# Antibody substitutions against a DUF3489 domain-containing protein

The target is a DUF3489 domain-containing protein from Erythrobacteraceae: MARSAKAISNPVITDSPLPRPSKIDAVIALLRRSEGATLGEIIDQTGWQPHSTRAVLTGLRKKGHTLEKAKRDEVTCYRIAEPA

The starting antibody Fv, numbered sequentially along each chain, is: VH: EVQLLESGGGLVQPGGSLRLSCAASGFTIRYDTMSWVRQAPGKGLEWVSSIGAGTGGTYYADSVKGRFTISRDNSKNTLYLQMNSLRAEDTAVYYCARIPYSDPDSTEDVIVWGQGTTVTVSS VL: QAVLTQPASLSASPGASASLTCTLRSGFSVGGFDIYWYQQKPGSPPQYLLRYFTDSDKQQGSGVPSRFSGSKDASANAGILLISGLQSEDEADYYCMIYDQGAEVFGGGTKLTVL

Backbone model:
């Protein structure tokens, strides 16, 4: 009972420096793959509504990403052309 | 051209099972959301289930949760609906649909419905 | 959650316009949804007509005549399908649809009669 620290307040989880990825980071990772991503793939990953997903792609272009469109077996997909 | 062709409907007793198939051609089923939508005789359209692109997240209407399972076989480019514990109210034409999420800059991703397959649940 | 309500029937004369409404349940704003429209003739599967989000974010289905158009009425919280220059072949059932959290939500459908 009389313990002072509990356990540990290993509190700071300090030794776990990696941040958890945001939904945007996950989308960027999908778009950086060699085959990119379709809107459906992005929506499946994020749970976003279609119009929000379209707006995010526009926002990525405005932030300076080079976003290319292509066809993948007759389905439109998007890809970040270059990781830099 | 994009085509969807359903099969596997038939007459079944309450409590029975059926598996519906939807063969796709003209596009790769893995890259889009695919859905089952049903229509009871004389009634409107009712969404049944969808499977997402990519990781394949699945969604079900409350009326079928726990009884129906949507899946796809990417090597056969085919969508399935396993229907268990069938009830009279499941009697309907079942349509397979490709409903891609379009954007204003993409005019070529086409919404397509199959011809439907009929499921009759009757004693 | 979301519910779409359509009138069961509507009649209009050849050459006139029909305005088909698709009302979204209170608590949801139509401005936040893509509204999809489908036509279904007896004995046939549904056919995609169009999608409307805003005037700058919409899509006409392949081969769908321009006399079919979509819009929204924010004060009524409704999507609208306008069919102008009605023809006898426009007699059909019309369904609206939205995506809601991975689900597809259909309206109950409107039977359009062209008299």

All structures and binding outcomes here are computed predictions, and none has been checked by experiment.

## Candidate 1

If you try leucine in place of light Asp57, what outcome for binding do you anticipate?

Prediction: A decline. This CDR-L2 position trades a negative charge for a hydrophobic side chain of similar size. Neither the candidate nor its parent, the starting design, has a reliable placement on the target, so contacts cannot explain the result.

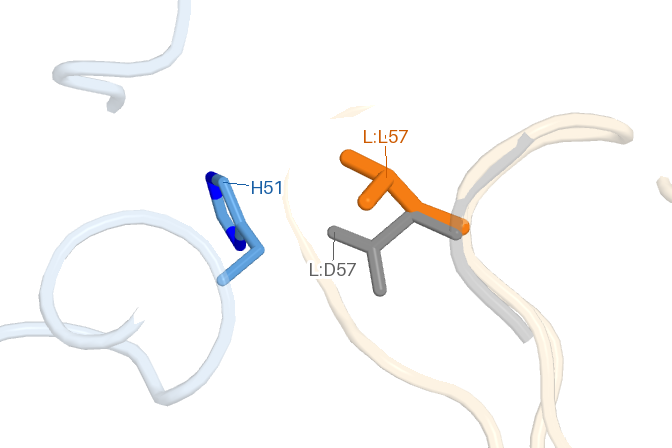
Leucine (orange) in place of light Asp57 (gray) near target His51 (blue), with the parent overlaid on the candidate's pose. Only one of the repeated predictions is pictured each time, with dashes for its possible hydrogen bonds; some don't hold up in repeat predictions, and the text doesn't count them.

## Candidate 2

Is predicted binding gained or reduced with tryptophan in place of heavy Ser102?

Prediction: Reduced. A small polar side chain in CDR-H3 becomes a bulky double ring. The loop may struggle to accommodate it, though the binding mode is too uncertain to show that. The parent stays.

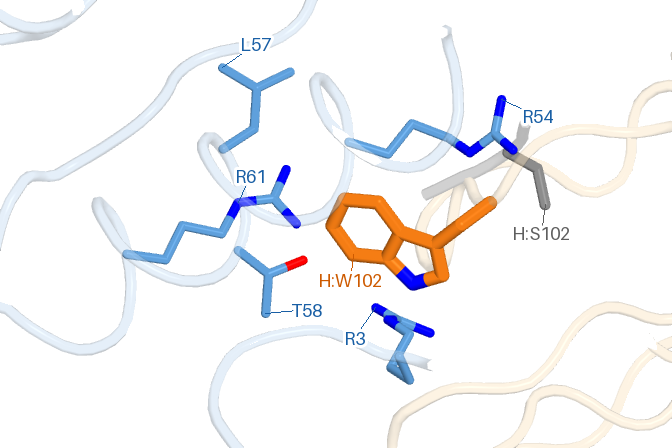
Tryptophan in place of heavy Ser102, parent overlaid, with target Arg3, Arg54, Leu57, Thr58 and Arg61.

## Candidate 3

Is leucine in place of light Phe53 predicted to strengthen or weaken binding?

Prediction: It weakens it. Leucine keeps this CDR-L2 position hydrophobic but gives up the flat aromatic face. The ring may therefore matter, although neither model is dependable enough to identify a partner for it. Phenylalanine is retained.

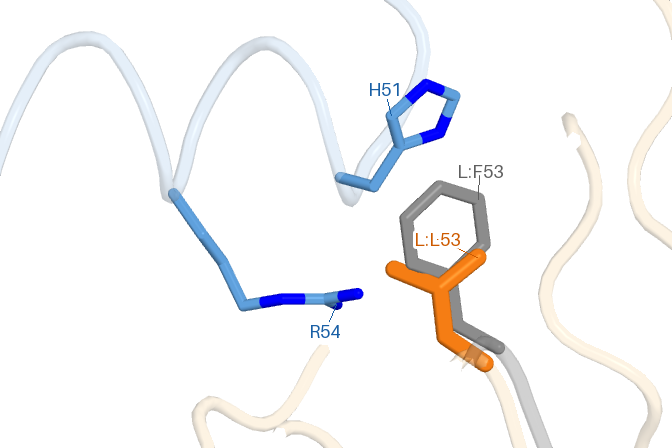
Leucine in place of light Phe53, with target His51 and Arg54.

## Candidate 4

What do you expect for binding with tyrosine in place of light Asp34?

Prediction: A decline. A short, acidic side chain in CDR-L1 gives way to a large, neutral ring. With the antibody's position unresolved before and after, the effects of charge and size cannot be separated. The parent is unchanged.

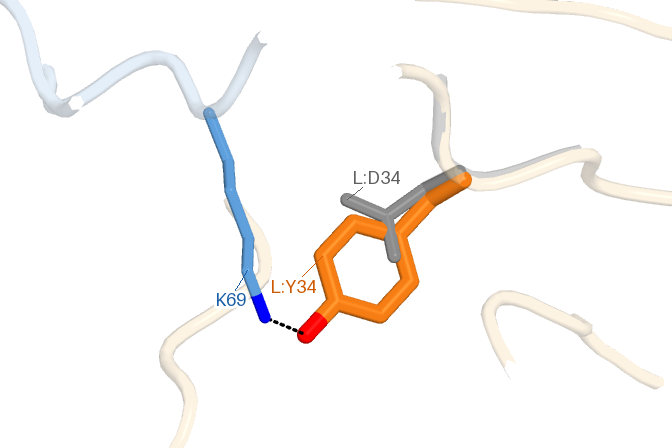
Tyrosine in place of light Asp34, parent overlaid, with target Lys69.

## Candidate 5

Is modelled binding gained or reduced with lysine in place of heavy Ala53?

Prediction: Reduced. A methyl group in CDR-H2 becomes a long, flexible, positively charged chain. There are no trustworthy contacts to account for the drop, and alanine stays.

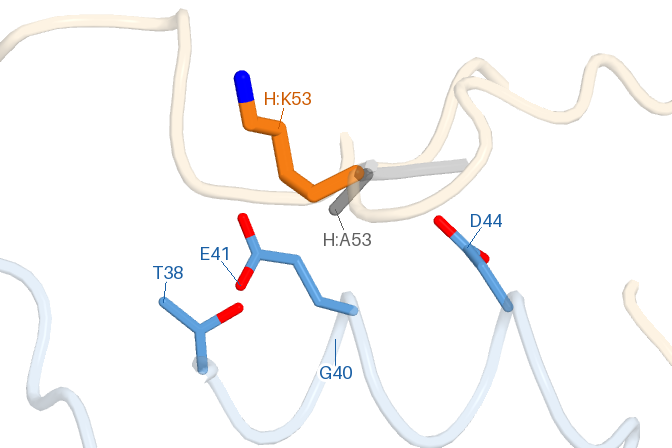
Lysine in place of heavy Ala53, with target Thr38, Gly40, Glu41 and Asp44.

## Candidate 6

Is serine in place of light Asp34 predicted to strengthen or weaken binding?

Prediction: It weakens it. Serine is small and can form hydrogen bonds, but it is neutral. The docking remains uncertain, yet declines with both serine and tyrosine suggest that the negative charge matters at this CDR-L1 site. Aspartate is kept.

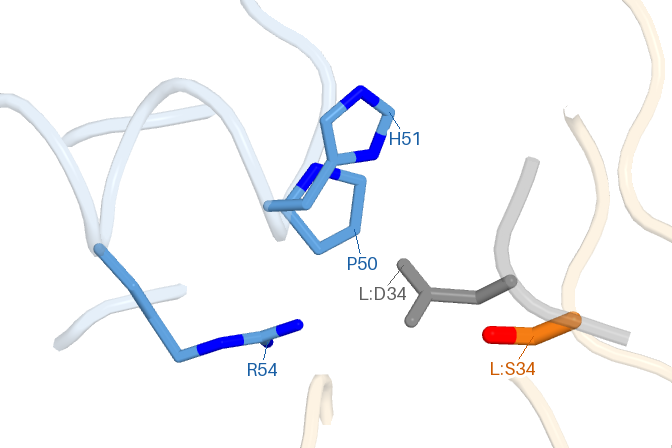
Serine in place of light Asp34, with target Pro50, His51 and Arg54.

## Candidate 7

If you put tryptophan in place of heavy Asp109, how do you expect binding to respond?

Prediction: It declines. CDR-H3 loses a carboxylate and takes on a large, mostly nonpolar ring. Either change could be responsible, since neither complex is modelled with confidence. The substitution is dropped.

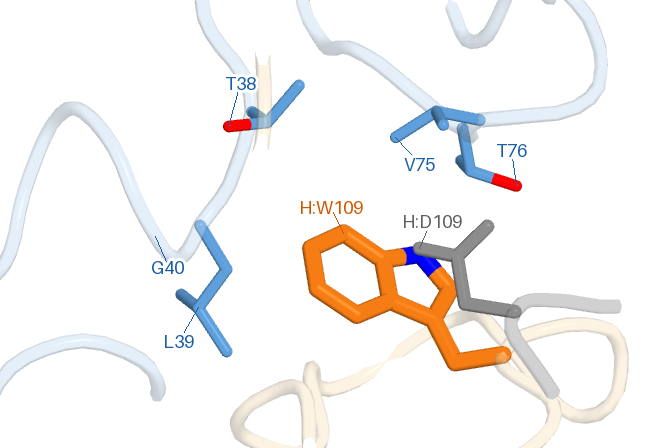
Tryptophan in place of heavy Asp109, parent overlaid, with target Thr38, Leu39, Gly40, Val75 and Thr76.

## Candidate 8

Is predicted binding gained or reduced with arginine in place of heavy Ala53?

Prediction: Reduced. Like lysine, arginine brings length and positive charge to CDR-H2. The shared outcome suggests that one or both are unwelcome here, though no settled structure shows why. The parent stands.

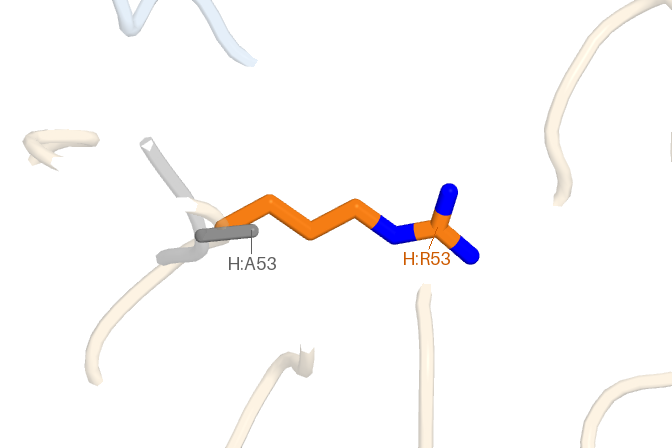
Arginine in place of heavy Ala53, parent overlaid, with no target residue near enough to draw.

## Candidate 9

Is arginine in place of light Asp34 expected to strengthen or weaken binding?

Prediction: It weakens it. This substitution reverses the charge in CDR-L1, and the contacts again cannot be read reliably. Tyrosine, serine and arginine differ widely in shape, so the missing carboxylate is the simplest common explanation. The starting design remains the parent.

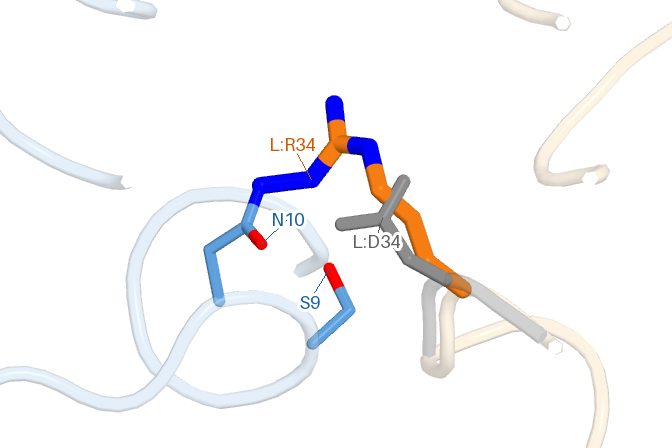
Arginine in place of light Asp34, parent overlaid, with target Ser9 and Asn10.

## Candidate 10

If you try phenylalanine in place of heavy Tyr101, what outcome for binding do you anticipate?

Prediction: A large improvement. Where the parent has no dependable placement, this candidate settles onto the target, with its CDR-H3 phenylalanine against the target's helical residues Gly40, Ile43 and Pro50.

The only chemical difference is the loss of a hydroxyl group. A buried hydroxyl is costly without a hydrogen-bond partner, so this nonpolar patch probably suits the bare ring better. The candidate becomes the parent.

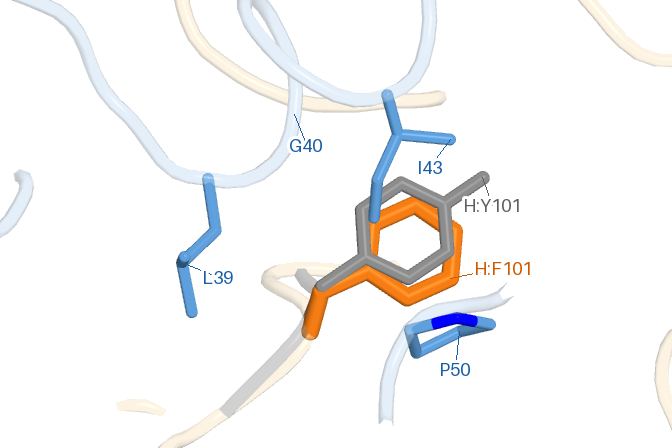
Phenylalanine in place of heavy Tyr101, with target Leu39, Gly40, Ile43 and Pro50.

## Candidate 11

Is computed binding gained or reduced with glycine in place of light Asp57?

Prediction: Greatly reduced. In the parent, this CDR-L2 aspartate lies against Arg54 on a target helix and forms a salt bridge with it. Glycine has no side chain to do either job, and the antibody's placement becomes uncertain. The earlier decline with leucine also fits a need for the charge. Aspartate stays.

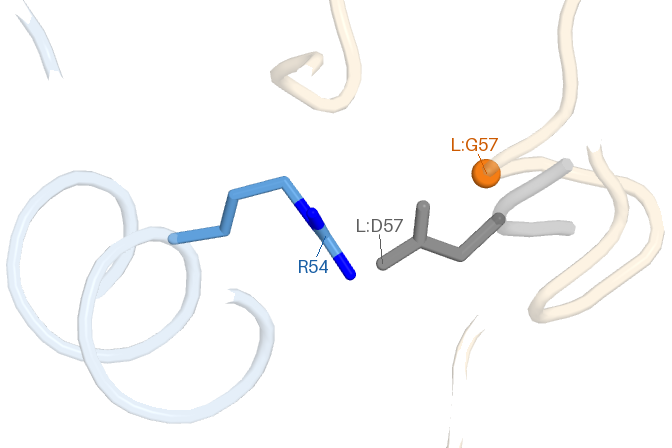
Glycine in place of light Asp57, with target Arg54.

## Candidate 12

Is asparagine in place of heavy Gly57 predicted to strengthen or weaken binding?

Prediction: It strengthens it. Glycine in CDR-H2 offers only a backbone hydrogen bond to Asp44 on a target helix. Asparagine keeps that bond, rests against Asp44, and adds hydrogen bonds to its side chain and backbone.

An amide is a good neutral donor for such oxygens, and the gain appears to outweigh the loss of contact between heavy Phe101 and target Gly40. The substitution is carried forward.

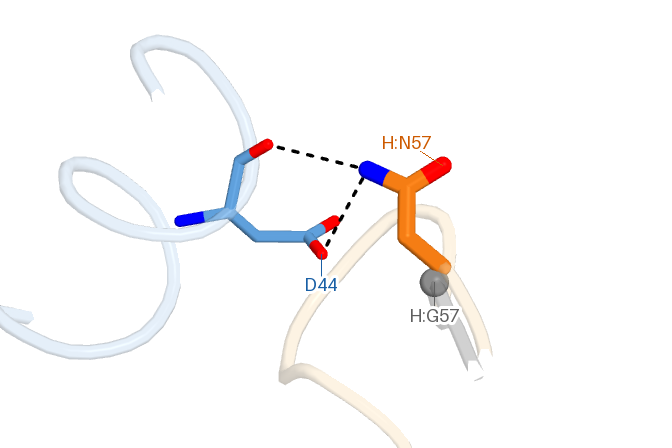
Asparagine in place of heavy Gly57, with target Asp44.

## Candidate 13

What do you expect for binding with tryptophan in place of light Phe53?

Prediction: An improvement. Both the old and new CDR-L2 rings lie against His51 on a target helix. The partner is the same, so the benefit may come from tryptophan's broader aromatic face, a reading that also fits the decline with leucine. This candidate is the new parent.

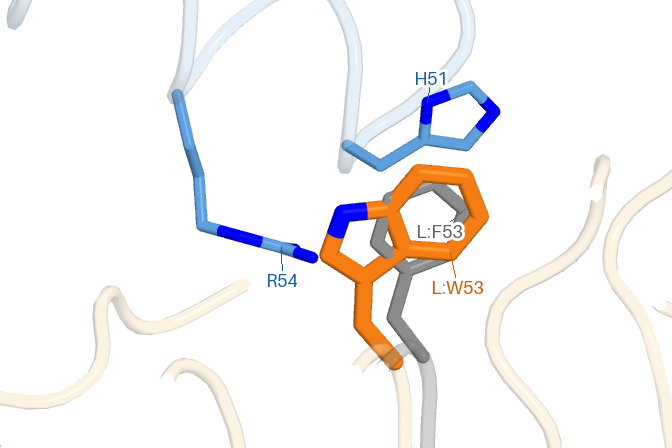
Tryptophan in place of light Phe53, with target His51 and Arg54.

## Candidate 14

In this parent, is predicted binding gained or reduced with tryptophan in place of heavy Ser102?

Prediction: Greatly reduced. The CDR-H3 serine only grazes target Leu39 and Arg54, and tryptophan does no more despite its size. Elsewhere, heavy Tyr31 gains packing against target Thr38, while heavy Thr55 loses its backbone hydrogen bond to target Asp44.

The bulk may shift the antibody's fit without adding useful contact, which would agree with the decline in Candidate 2. Serine is retained.

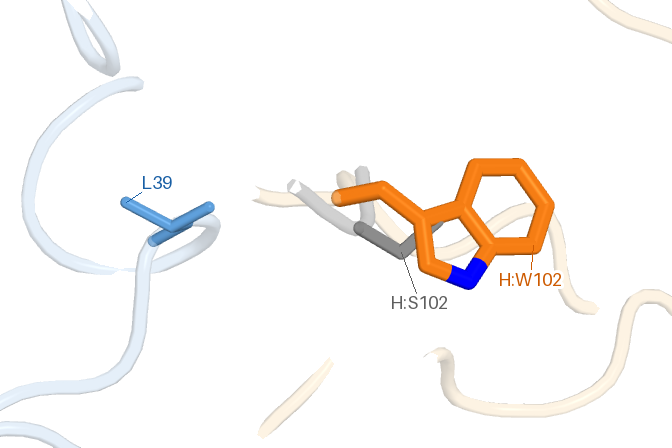
Tryptophan in place of heavy Ser102, parent overlaid, with target Leu39.

## Candidate 15

Is glutamine in place of heavy Gly26 predicted to strengthen or weaken binding?

Prediction: Neither; it stays about the same. This CDR-H1 glycine just brushes Glu74 in a target loop, and glutamine makes similarly faint contact with target Asp73 and Glu74.

Heavy Arg98 gains a hydrogen bond to the backbone of target Glu74, and heavy Ser106 gains one to target Thr76. Heavy Asp109 picks up packing against target Val75 as heavy Phe27 loses it. The position seems too peripheral to matter much, and the parent is kept.

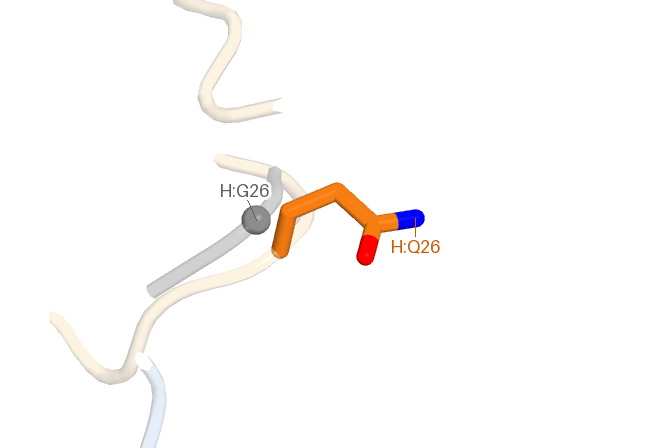
Glutamine in place of heavy Gly26, with no target residue near enough to draw.

## Candidate 16

If you try asparagine in place of heavy Asp109, what outcome for binding do you anticipate?

Prediction: A decline. The CDR-H3 aspartate reaches the target's strands, forming a salt bridge with Lys71 and a hydrogen bond with Thr76. Asparagine preserves the shape and the hydrogen bond but loses the salt bridge.

New packing between light Phe33 and target Gln49 does not appear to compensate. Together with the tryptophan result at this position, that points to the charge as the useful feature. Aspartate stays.

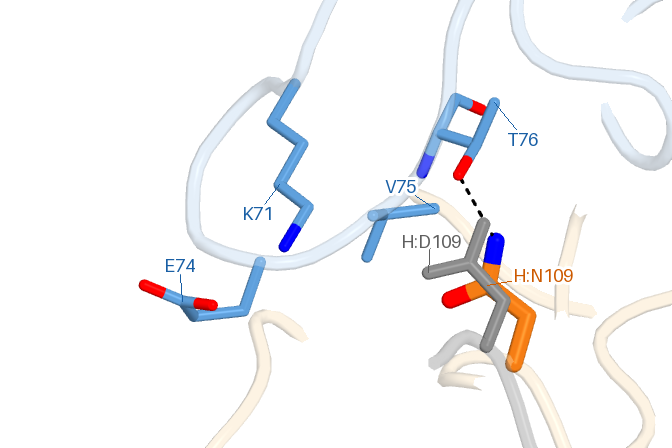
Asparagine in place of heavy Asp109, with target Lys71, Glu74, Val75 and Thr76.

## Candidate 17

In this parent, is modelled binding gained or reduced with serine in place of light Asp34?

Prediction: Greatly reduced. The CDR-L1 aspartate forms a hydrogen bond with the backbone of target His51 and a salt bridge with target Arg54. With serine, the complex no longer has a reliable arrangement. The carboxylate probably acts as an anchor, consistent with the decline for every replacement tried here. The parent is unchanged.

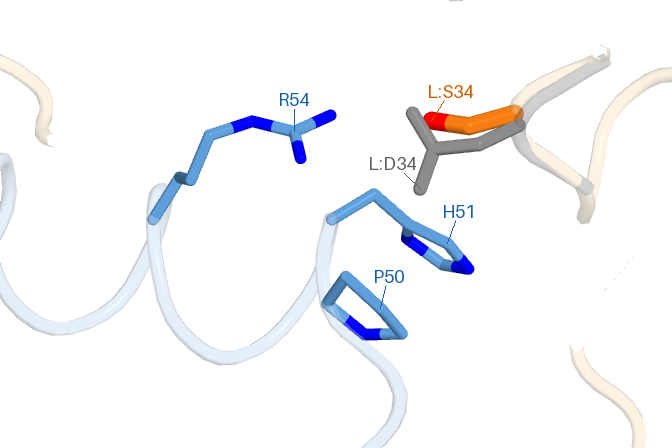
Serine in place of light Asp34, overlaid on the parent's pose, with target Pro50, His51 and Arg54.

## Candidate 18

Is glutamate in place of light Arg51 predicted to strengthen or weaken binding?

Prediction: It weakens it sharply. This framework arginine sits close to the like charge of target Arg54, and glutamate turns that pairing into a salt bridge. Heavy Asp105 also gains a salt bridge to target Lys69, heavy Ser106 a hydrogen bond to target Thr76, and light Asp34 packing against target Pro50.

Meanwhile, heavy Phe27 loses its packing against target Val75, and backbone hydrogen bonds disappear from heavy Thr55 to target Asp44 and from light Gly32 to target His51. These contacts do not readily explain so large a drop. Perhaps another acid crowds light Asp34 and Asp57, which already pair with target Arg54. The parent is retained.

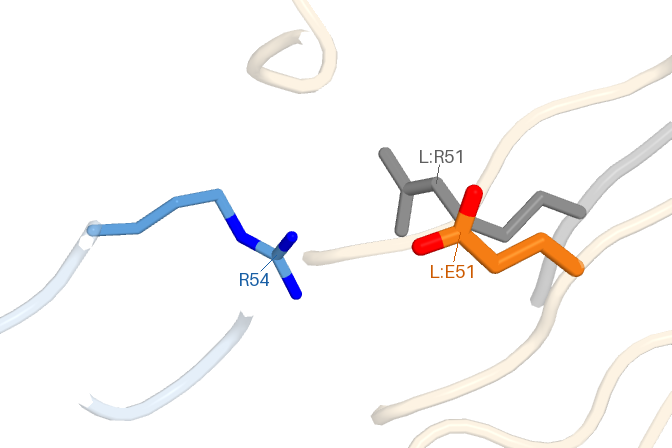
Glutamate in place of light Arg51, with target Arg54.

## Which design ranks highest?

Candidate 13 does, combining phenylalanine in place of heavy Tyr101, asparagine in place of heavy Gly57 and tryptophan in place of light Phe53. Its predicted binding is far better than the starting design's, and its interface is modelled with moderate confidence.

Its sequence is: VH: EVQLLESGGGLVQPGGSLRLSCAASGFTIRYDTMSWVRQAPGKGLEWVSSIGAGTGNTYYADSVKGRFTISRDNSKNTLYLQMNSLRAEDTAVYYCARIPFSDPDSTEDVIVWGQGTTVTVSS VL: QAVLTQPASLSASPGASASLTCTLRSGFSVGGFDIYWYQQKPGSPPQYLLRYWTDSDKQQGSGVPSRFSGSKDASANAGILLISGLQSEDEADYYCMIYDQGAEVFGGGTKLTVL

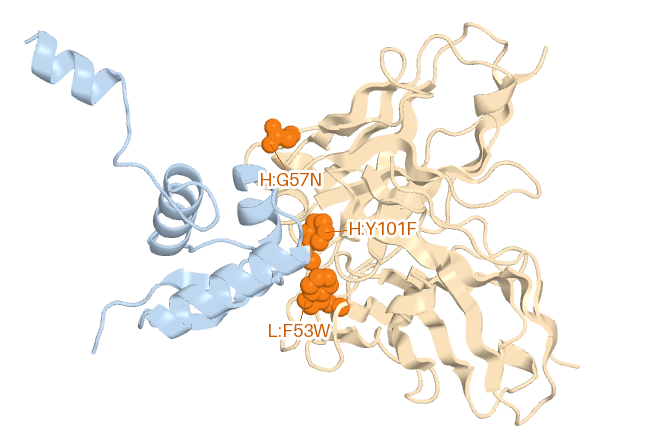
The whole final complex, with the target pale blue, the antibody pale orange and the side chains that differ from the start as orange spheres.

## What does this target want from a binder?

On the target's helices, the predictions favor aromatic packing: a ring without a hydroxyl at heavy position 101 against Ile43 and Pro50, and a broad ring at light position 53 against His51. They also favor an amide at heavy position 57, which joins heavy Thr55 and Gly56 in hydrogen bonding to target Asp44.

For the target's basic residues, they favor well-placed acids. Light Asp34 and Asp57 pair with target Arg54, and heavy Asp109 with target Lys71. The model also pairs heavy Asp103 with target Lys69 and heavy Glu108 with target Lys71, and sets heavy Phe27 and Tyr31 against target Val75, though no candidate tests those positions.

The predictions argue against removing the tested acids, adding a bulky ring at heavy Ser102, or putting long, basic side chains at heavy Ala53, which fits against target Gly40 and Glu41. They also favor keeping light Arg51 over glutamate, since a new salt bridge can come with a poorer predicted interface overall.